# Designing a nanobody against a DUF5776 domain

The target is a DUF5776 domain-containing protein from Rummeliibacillus sp. TYF005.

Target sequence: MNRRNAEKRLFDTPVKKSTSKDSPQVGTNTYYTTNPGKVKLLASCNLYTSVEFNDKTKSGLSYPKGTVFTVNGIKKSKNGVPRLIVSNGKFVLTANKEYVKKV

Starting nanobody, numbered sequentially along the chain: QVQLVESGGGLVQPGGSLRLSCVASGFTFSNSRMNWFRQAPGKEREFVAGVDFPTGKTYYADSVKGRFTVSRDDAKNTVYLQMNSLKPEDTGVYYCKREDRDGRPDLWGQGTQVTVSS

The two are predicted to dock like this:
Amino acid sequence: MNRRNAEKRLFDTPVKKSTSKDSPQVGTNTYYTTNPGKVKLLASCNLYTSVEFNDKTKSGLSYPKGTVFTVNGIKKSKNGVPRLIVSNGKFVLTANKEYVKKV
Amino acid sequence: QVQLVESGGGLVQPGGSLRLSCVASGFTFSNSRMNWFRQAPGKEREFVAGVDFPTGKTYYADSVKGRFTVSRDDAKNTVYLQMNSLKPEDTGVYYCKREDRDGRPDLWGQGTQVTVSS
Repeated sequence: MNRRNAEKRLFDTPVKKSTSKDSPQVGTNTYYTTNPGKVKLLASCNLYTSVEFNDKTKSGLSYPKGTVFTVNGIKKSKNGVPRLIVSNGKFVLTANKEYVKKV
Repeated sequence: QVQLVESGGGLVQPGGSLRLSCVASGFTFSNSRMNWFRQAPGKEREFVAGVDFPTGKTYYADSVKGRFTVSRDDAKNTVYLQMNSLKPEDTGVYYCKREDRDGRPDLWGQGTQVTVSS
């Protein structure tokens, strides 16, 4: 069932927070699509063993905001989402610009 | 400063209704699946309902289908659980969980108590 058909009138407020920098529902519609070289974490992030991010592919390693990674390459998930290859090819990190920043 | 805060729990008679809220601070839901879980005394925490924000798709445990509705207010950074036709079996602590699709760790709220009793 489409959520917008069922609840739109009951809970609708303007979906747009156009004046707010705190952020919009889609404020990170961009990913790094070419190797950024090095990135710094803007939020805590997991490392994964695959470009497919799920419970099976979690490495068990998580790093805090401010951690810097050298990016060894970039690959896409099956759904076309770019992912950063880090740790000498061993792990995969998000390429989401809300979560990582080229440095 | 990143947190989820649930509210709206309380004591209600069987057949009654409650609406729970889950407000996010320090992040937005845009890359997340937001889920409600509950835990009754002596039982394991169980999935109740959820919404995948990128797609808008909703999910419900069989035990709550037709009675509970998950919804969202993106401007208030809030997910709701509307609970109708409540039964004593719905009693428990209700938790909001963020499951991020782009690599942030899972995040849990502290929970809100729902008690359905005569």

All structures and effects on binding here are computed, not measured.

## The middle of CDR3

Swapping R to K at position 101 and D to G at position 102, both in the binder's CDR3, is predicted to weaken binding sharply. R101 only grazes the target, but D102 forms a salt bridge with target R83 and hydrogen bonds with Y31, N96 and, through backbone, T94. Glycine has no carboxylate to offer, a likely cause, though the variant has no reliable pose to inspect.

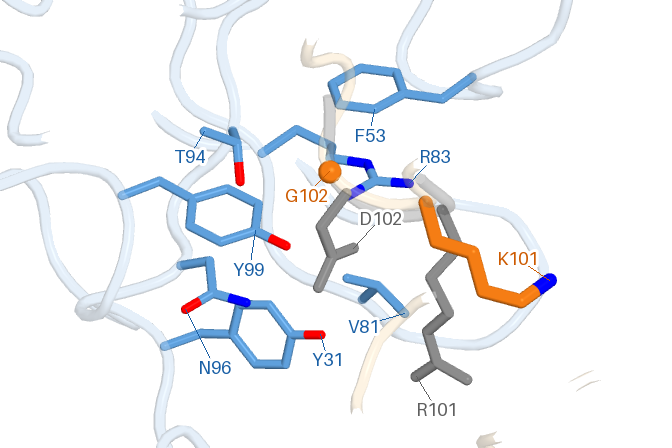
R101K and D102G overlaid on the parent pose near target Y31, R83 and N96, with old side chains gray, new ones orange and target residues blue. Dashes in these pictures mark polar contacts in a single prediction; the text goes by what most predictions agree on, which may be fewer bonds.

For the variant with G to W at position 56, in CDR2, and D to I at position 100, predicted binding strength shrinks greatly. G56 has no lasting contact, while D100 rests against target Y99 and hydrogen bonds to it. Isoleucine's side chain cannot make that bond, but with two swaps and no trustworthy pose, the cause stays open.

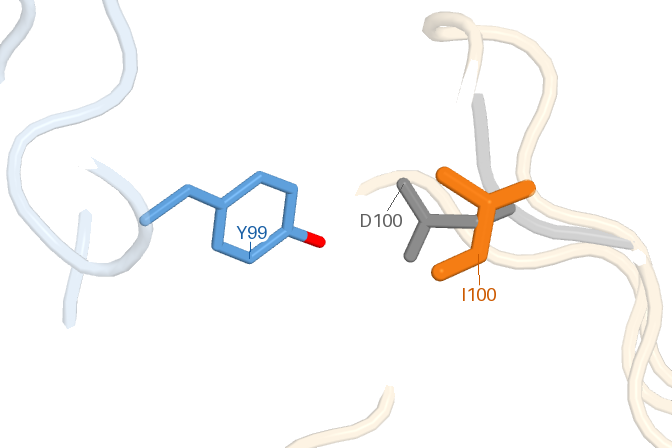
D100I overlaid on the parent pose beside target Y99.

When E to W at position 99 is applied, the modelled interaction should strengthen. The binder's glutamate has no steady partner, whereas tryptophan brushes target F53 and D55 in a shifted pose. Such light contact explains little, though removing a negative charge near D55 may help. This becomes the parent sequence.

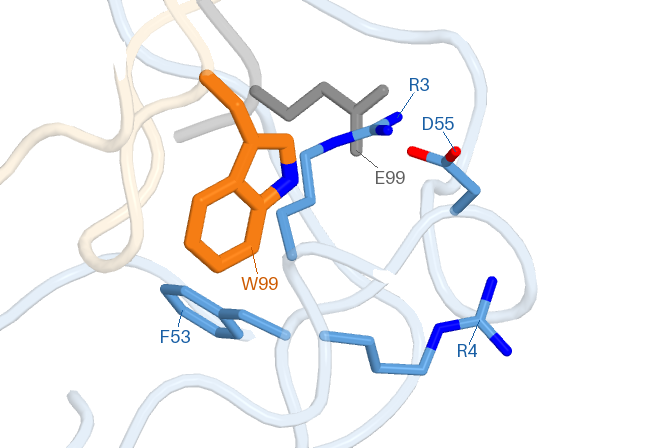
E99W with target R3, R4, F53 and D55.

## Across the three loops

Were the binder to take on Y to H at position 59, in CDR2, and R to Y at position 101, the predicted result would be better binding. Neither residue at 59 holds a contact, while Y101 lies against target V26, trading arginine's glancing touch for a hydrophobic one. The pose shifts: binder W99 gains a hydrogen bond to target D55, binder K97 pairs with D12, and binder N31 switches from E98 to N29. The gain can't be assigned to either swap, and both are kept.

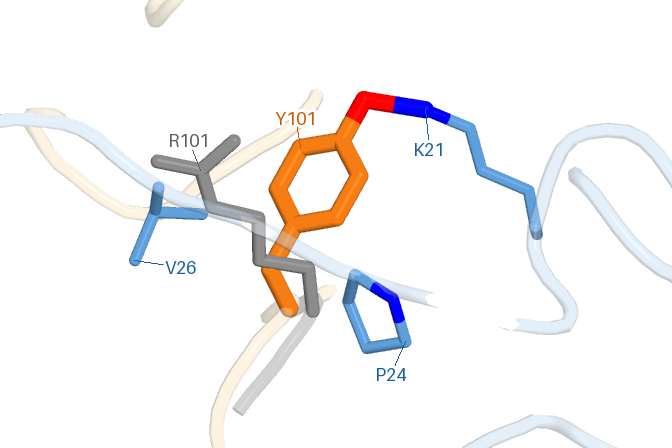
R101Y near target K21, P24 and V26, with the old binder overlaid on the new pose.

Per the model, R to I at position 33, in CDR1, with P to T at position 105 probably boosts affinity. R33 hydrogen bonds to the backbone of target F11 and touches T13; isoleucine instead nestles against L10 and F11, a natural hydrophobic match. P105 simply rests on target S44 and N46. Threonine, which has the backbone NH that proline lacks, makes backbone and side-chain hydrogen bonds with S44 and touches C45. The pose adjusts, either swap could be responsible, and both join the parent sequence.

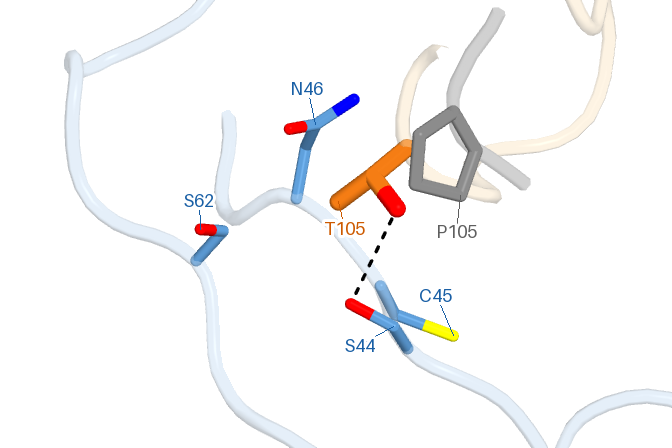
P105T with target S44, C45, N46 and S62.

## CDR3 along target residues 43 to 46

Swapping T to I at position 105 leaves predicted binding essentially unchanged. Isoleucine loses the side-chain hydrogen bond to target S44 but keeps the backbone one, along with the packing on S44 and C45. The hydroxyl therefore looks dispensable. The parent sequence keeps T105.

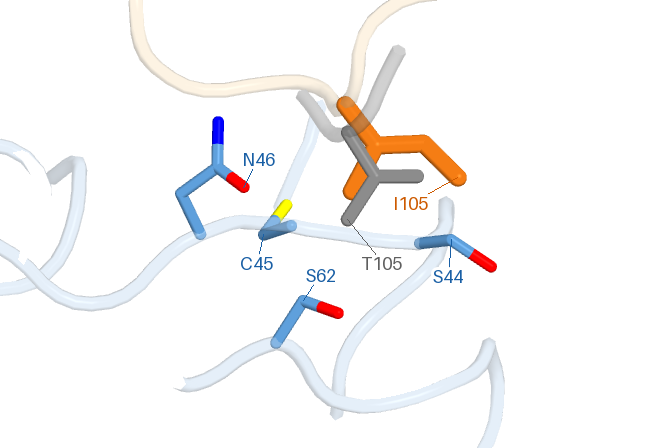
T105I with target S44, C45, N46 and S62.

For the R to L variant at position 104, computed binding strength holds about level. In a shifted pose, leucine gives up arginine's hydrogen bond to target Y99 and its contact with A43, yet still leans on Y99 and keeps the backbone bond to N46. The charge seems optional, but with nothing gained, R104 stays.

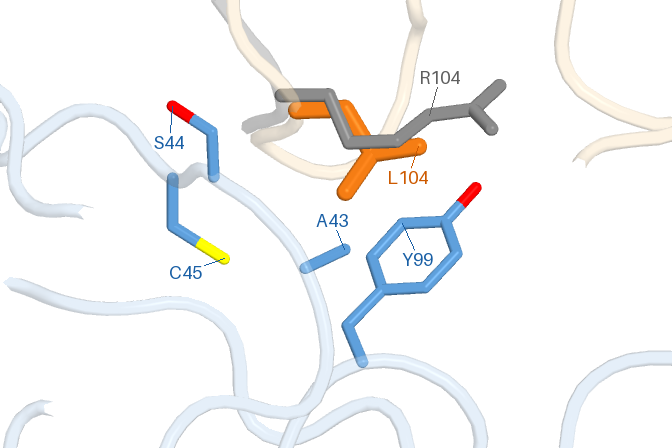
R104L with target A43, S44, C45 and Y99.

When G to Y at position 103 is applied, the predicted hold on the target should weaken drastically. Glycine makes a backbone-to-backbone hydrogen bond with target N46; tyrosine finds no stable contact, and the binder docks differently. The loop probably needs glycine's small size or flexibility to get this close.

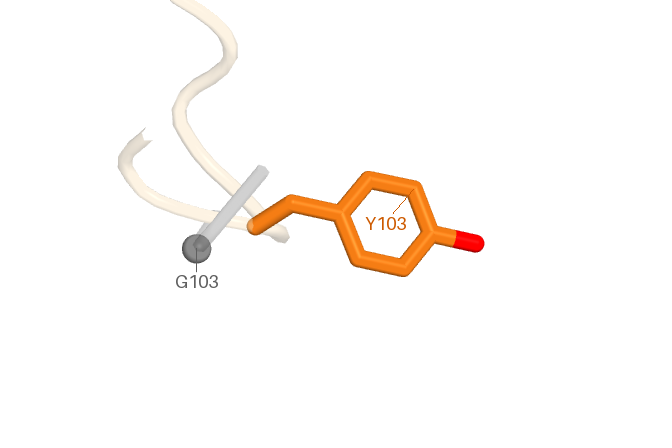
G103Y with the old binder overlaid on the new pose and no target residue near enough to draw.

## Around target Y99 and R83

Were the binder to take on N to S at position 31, in CDR1, and D to N at position 100, the expected result would be a large loss of binding. Binder N31 hydrogen bonds to target N29 and Y99, while the shorter serine scarcely reaches N29. N100 keeps its bond to Y99 but no longer packs there, and binder R104 loses its own bond to that tyrosine. Together, two mild swaps seem to loosen a shared network, and neither is kept.

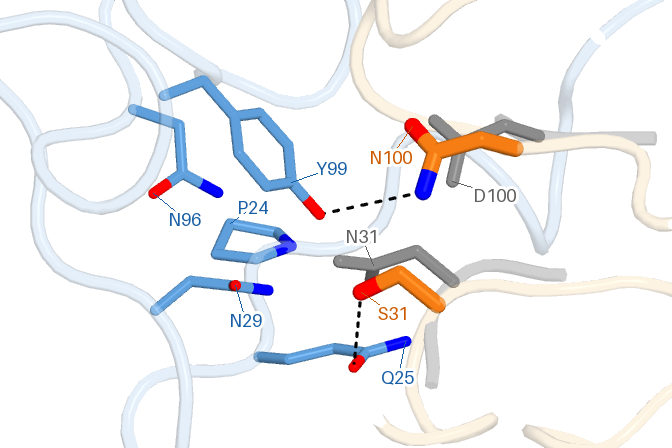
N31S and D100N with target N29, N96 and Y99.

Per the model, K to Y at position 97 with D to W at position 102 probably lowers affinity a great deal. Both old and new residues at 97 only skim the target's helix. In a shifted pose, W102 lies against target Y31, V81 and Y99, but the salt bridge to R83 and the hydrogen bonds to Y31 and N96 are gone. Aromatic packing appears to be a poor substitute, though the swap at 97 may contribute.

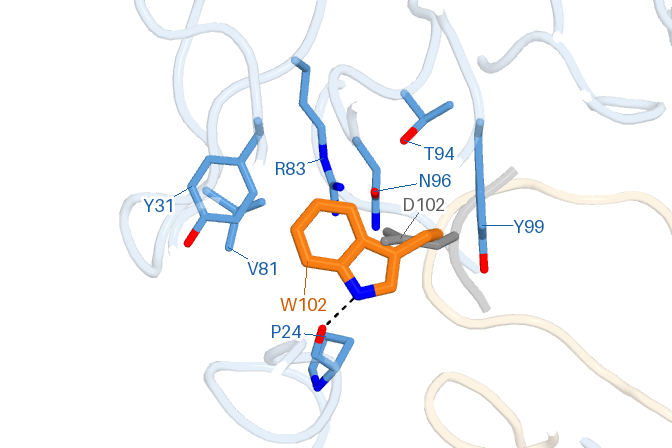
D102W with target Y31, V81, R83, N96 and Y99.

## Target K58

Swapping D to G at position 106 is predicted to weaken binding severely. The aspartate forms a salt bridge with target K58, whereas glycine holds no contact and the binder takes up another pose. This single swap suggests that the charge pair helps position CDR3, although glycine's extra flexibility could also matter.

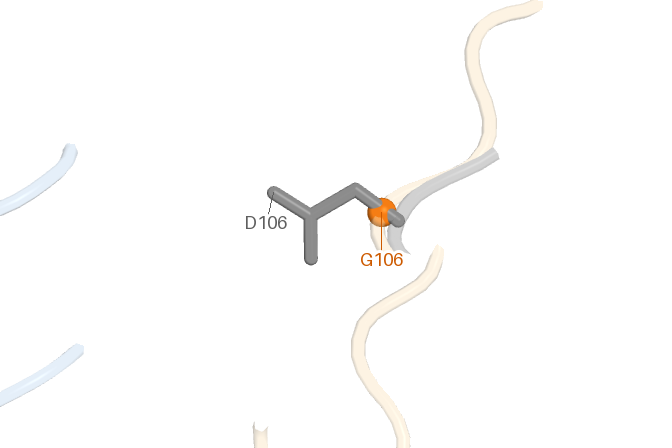
D106G with the old binder overlaid on the new pose and no target residue within drawing range.

## CDR3 and its neighbors

For the variant with N to W at position 35, in CDR1, and D to M at position 102, modelled binding strength drops steeply. W35 presses on target E7 and L10, where asparagine merely brushes L10. But the binder sits differently, and M102 retains none of the aspartate's contacts. The lost polar network plausibly outweighs the added packing.

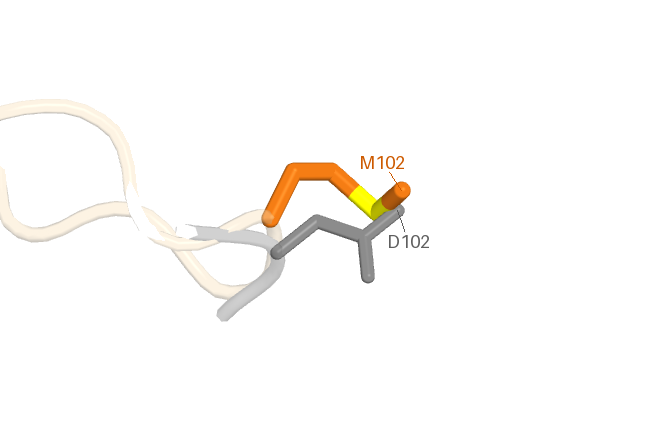
D102M with the old binder overlaid on the new pose and no target residue nearby.

When D to I at position 102 and G to Y at position 103 are applied, the computed interaction should weaken greatly. The pose changes and neither new residue engages the target, so the links to its R83 and N46 both vanish. Y103 alone already has a large predicted cost, so this says little about isoleucine.

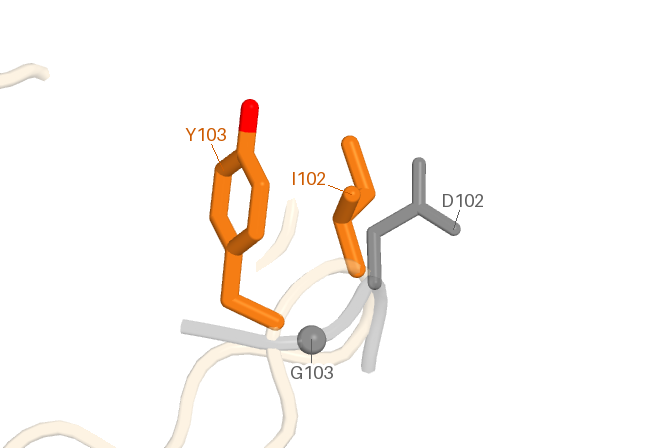
D102I and G103Y with the old binder overlaid on the new pose and no target residue close enough to show.

Were the binder to take on D to I at position 100 and Y to V at position 101, the prediction would be a major loss of binding. No dependable pose emerges. In the current parent sequence Y101 touches the target only lightly, so suspicion falls on losing D100's hydrogen bond to target Y99, a change shared with the earlier I100 variant.

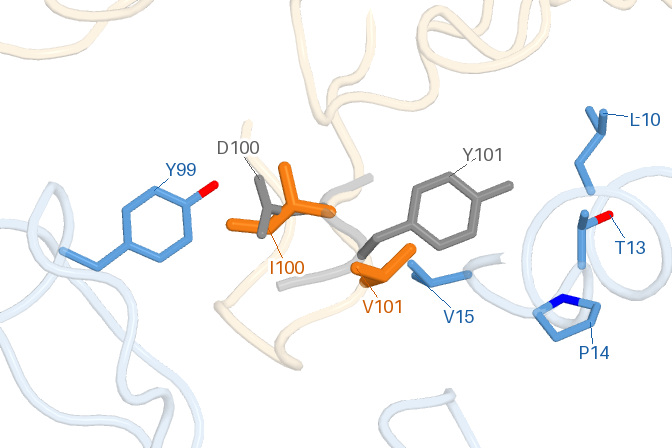
D100I and Y101V overlaid on the parent pose near target L10, P14 and Y99.

Per the model, Y to W at position 101 with T to M at position 105 probably lowers affinity. W101 trades light contacts around target P14 and F53 for packing on S23. M105 keeps the backbone bond to S44, loses the side-chain one, and touches S62 instead of C45. Isoleucine loses that same bond at no clear cost, so the added bulk and shifted pose are likelier explanations. The parent sequence stands.

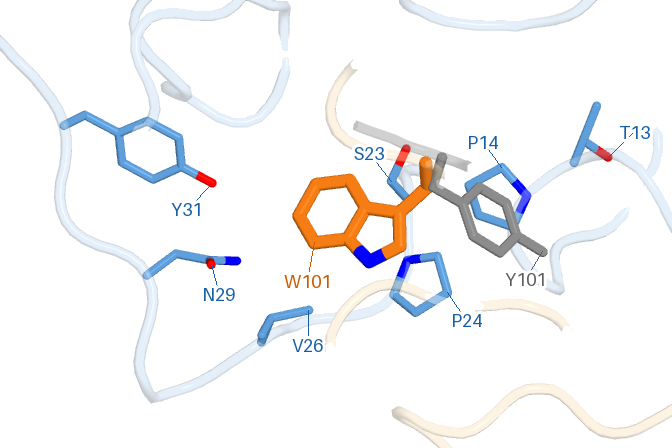
Y101W with target P14, S23, P24 and V26.

Swapping W to E at position 99 and T to P at position 105, which restores two starting residues, weakens predicted binding substantially. Glutamate loses tryptophan's packing on target F11 and its hydrogen bond to D55. Proline still touches S44 and C45 but makes no hydrogen bond to S44, and as the pose shifts, binder R104 loses its backbone bond to N46. The two effects can't be separated, and W99 and T105 stay.

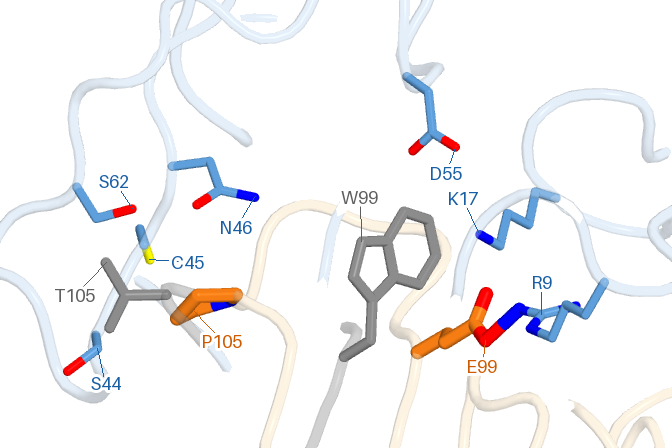
W99E and T105P with target S44, C45, N46 and D55.

## What this target wants

The best design carries I33, H59, W99, Y101 and T105. It has a confidently modelled interface and is predicted to bind far better than the start.

Final sequence: QVQLVESGGGLVQPGGSLRLSCVASGFTFSNSIMNWFRQAPGKEREFVAGVDFPTGKTHYADSVKGRFTVSRDDAKNTVYLQMNSLKPEDTGVYYCKRWDYDGRTDLWGQGTQVTVSS

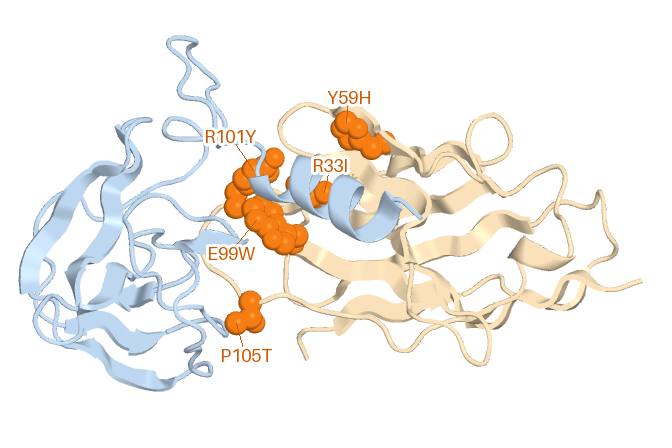
The final complex, with the target pale blue, the binder pale orange and side chains that differ from the start as orange spheres.

The predictions favor a polar CDR3 core: D102 facing target R83, Y31 and N96, D106 paired with K58, and D100 joining CDR1's N31 around target Y99. Glycine suits position 103, where the backbone meets target N46. Position 104 accepts arginine or leucine, and 105 accepts threonine or isoleucine, both of which keep the backbone bond to target S44.

The target's N-terminal helix appears to want hydrophobic and aromatic partners. Binder I33, H59, W99 and framework F47 cover its L10 and F11, framework F37 meets R3 and E7, and W99 also hydrogen bonds to target D55.

The predictions argue against bulk at 103, removing the acid at 106, and returning to glutamate at 99 together with proline at 105. Every variant that replaces D100 or D102 also fares far worse, though always alongside a second swap, so both aspartates are best left in place.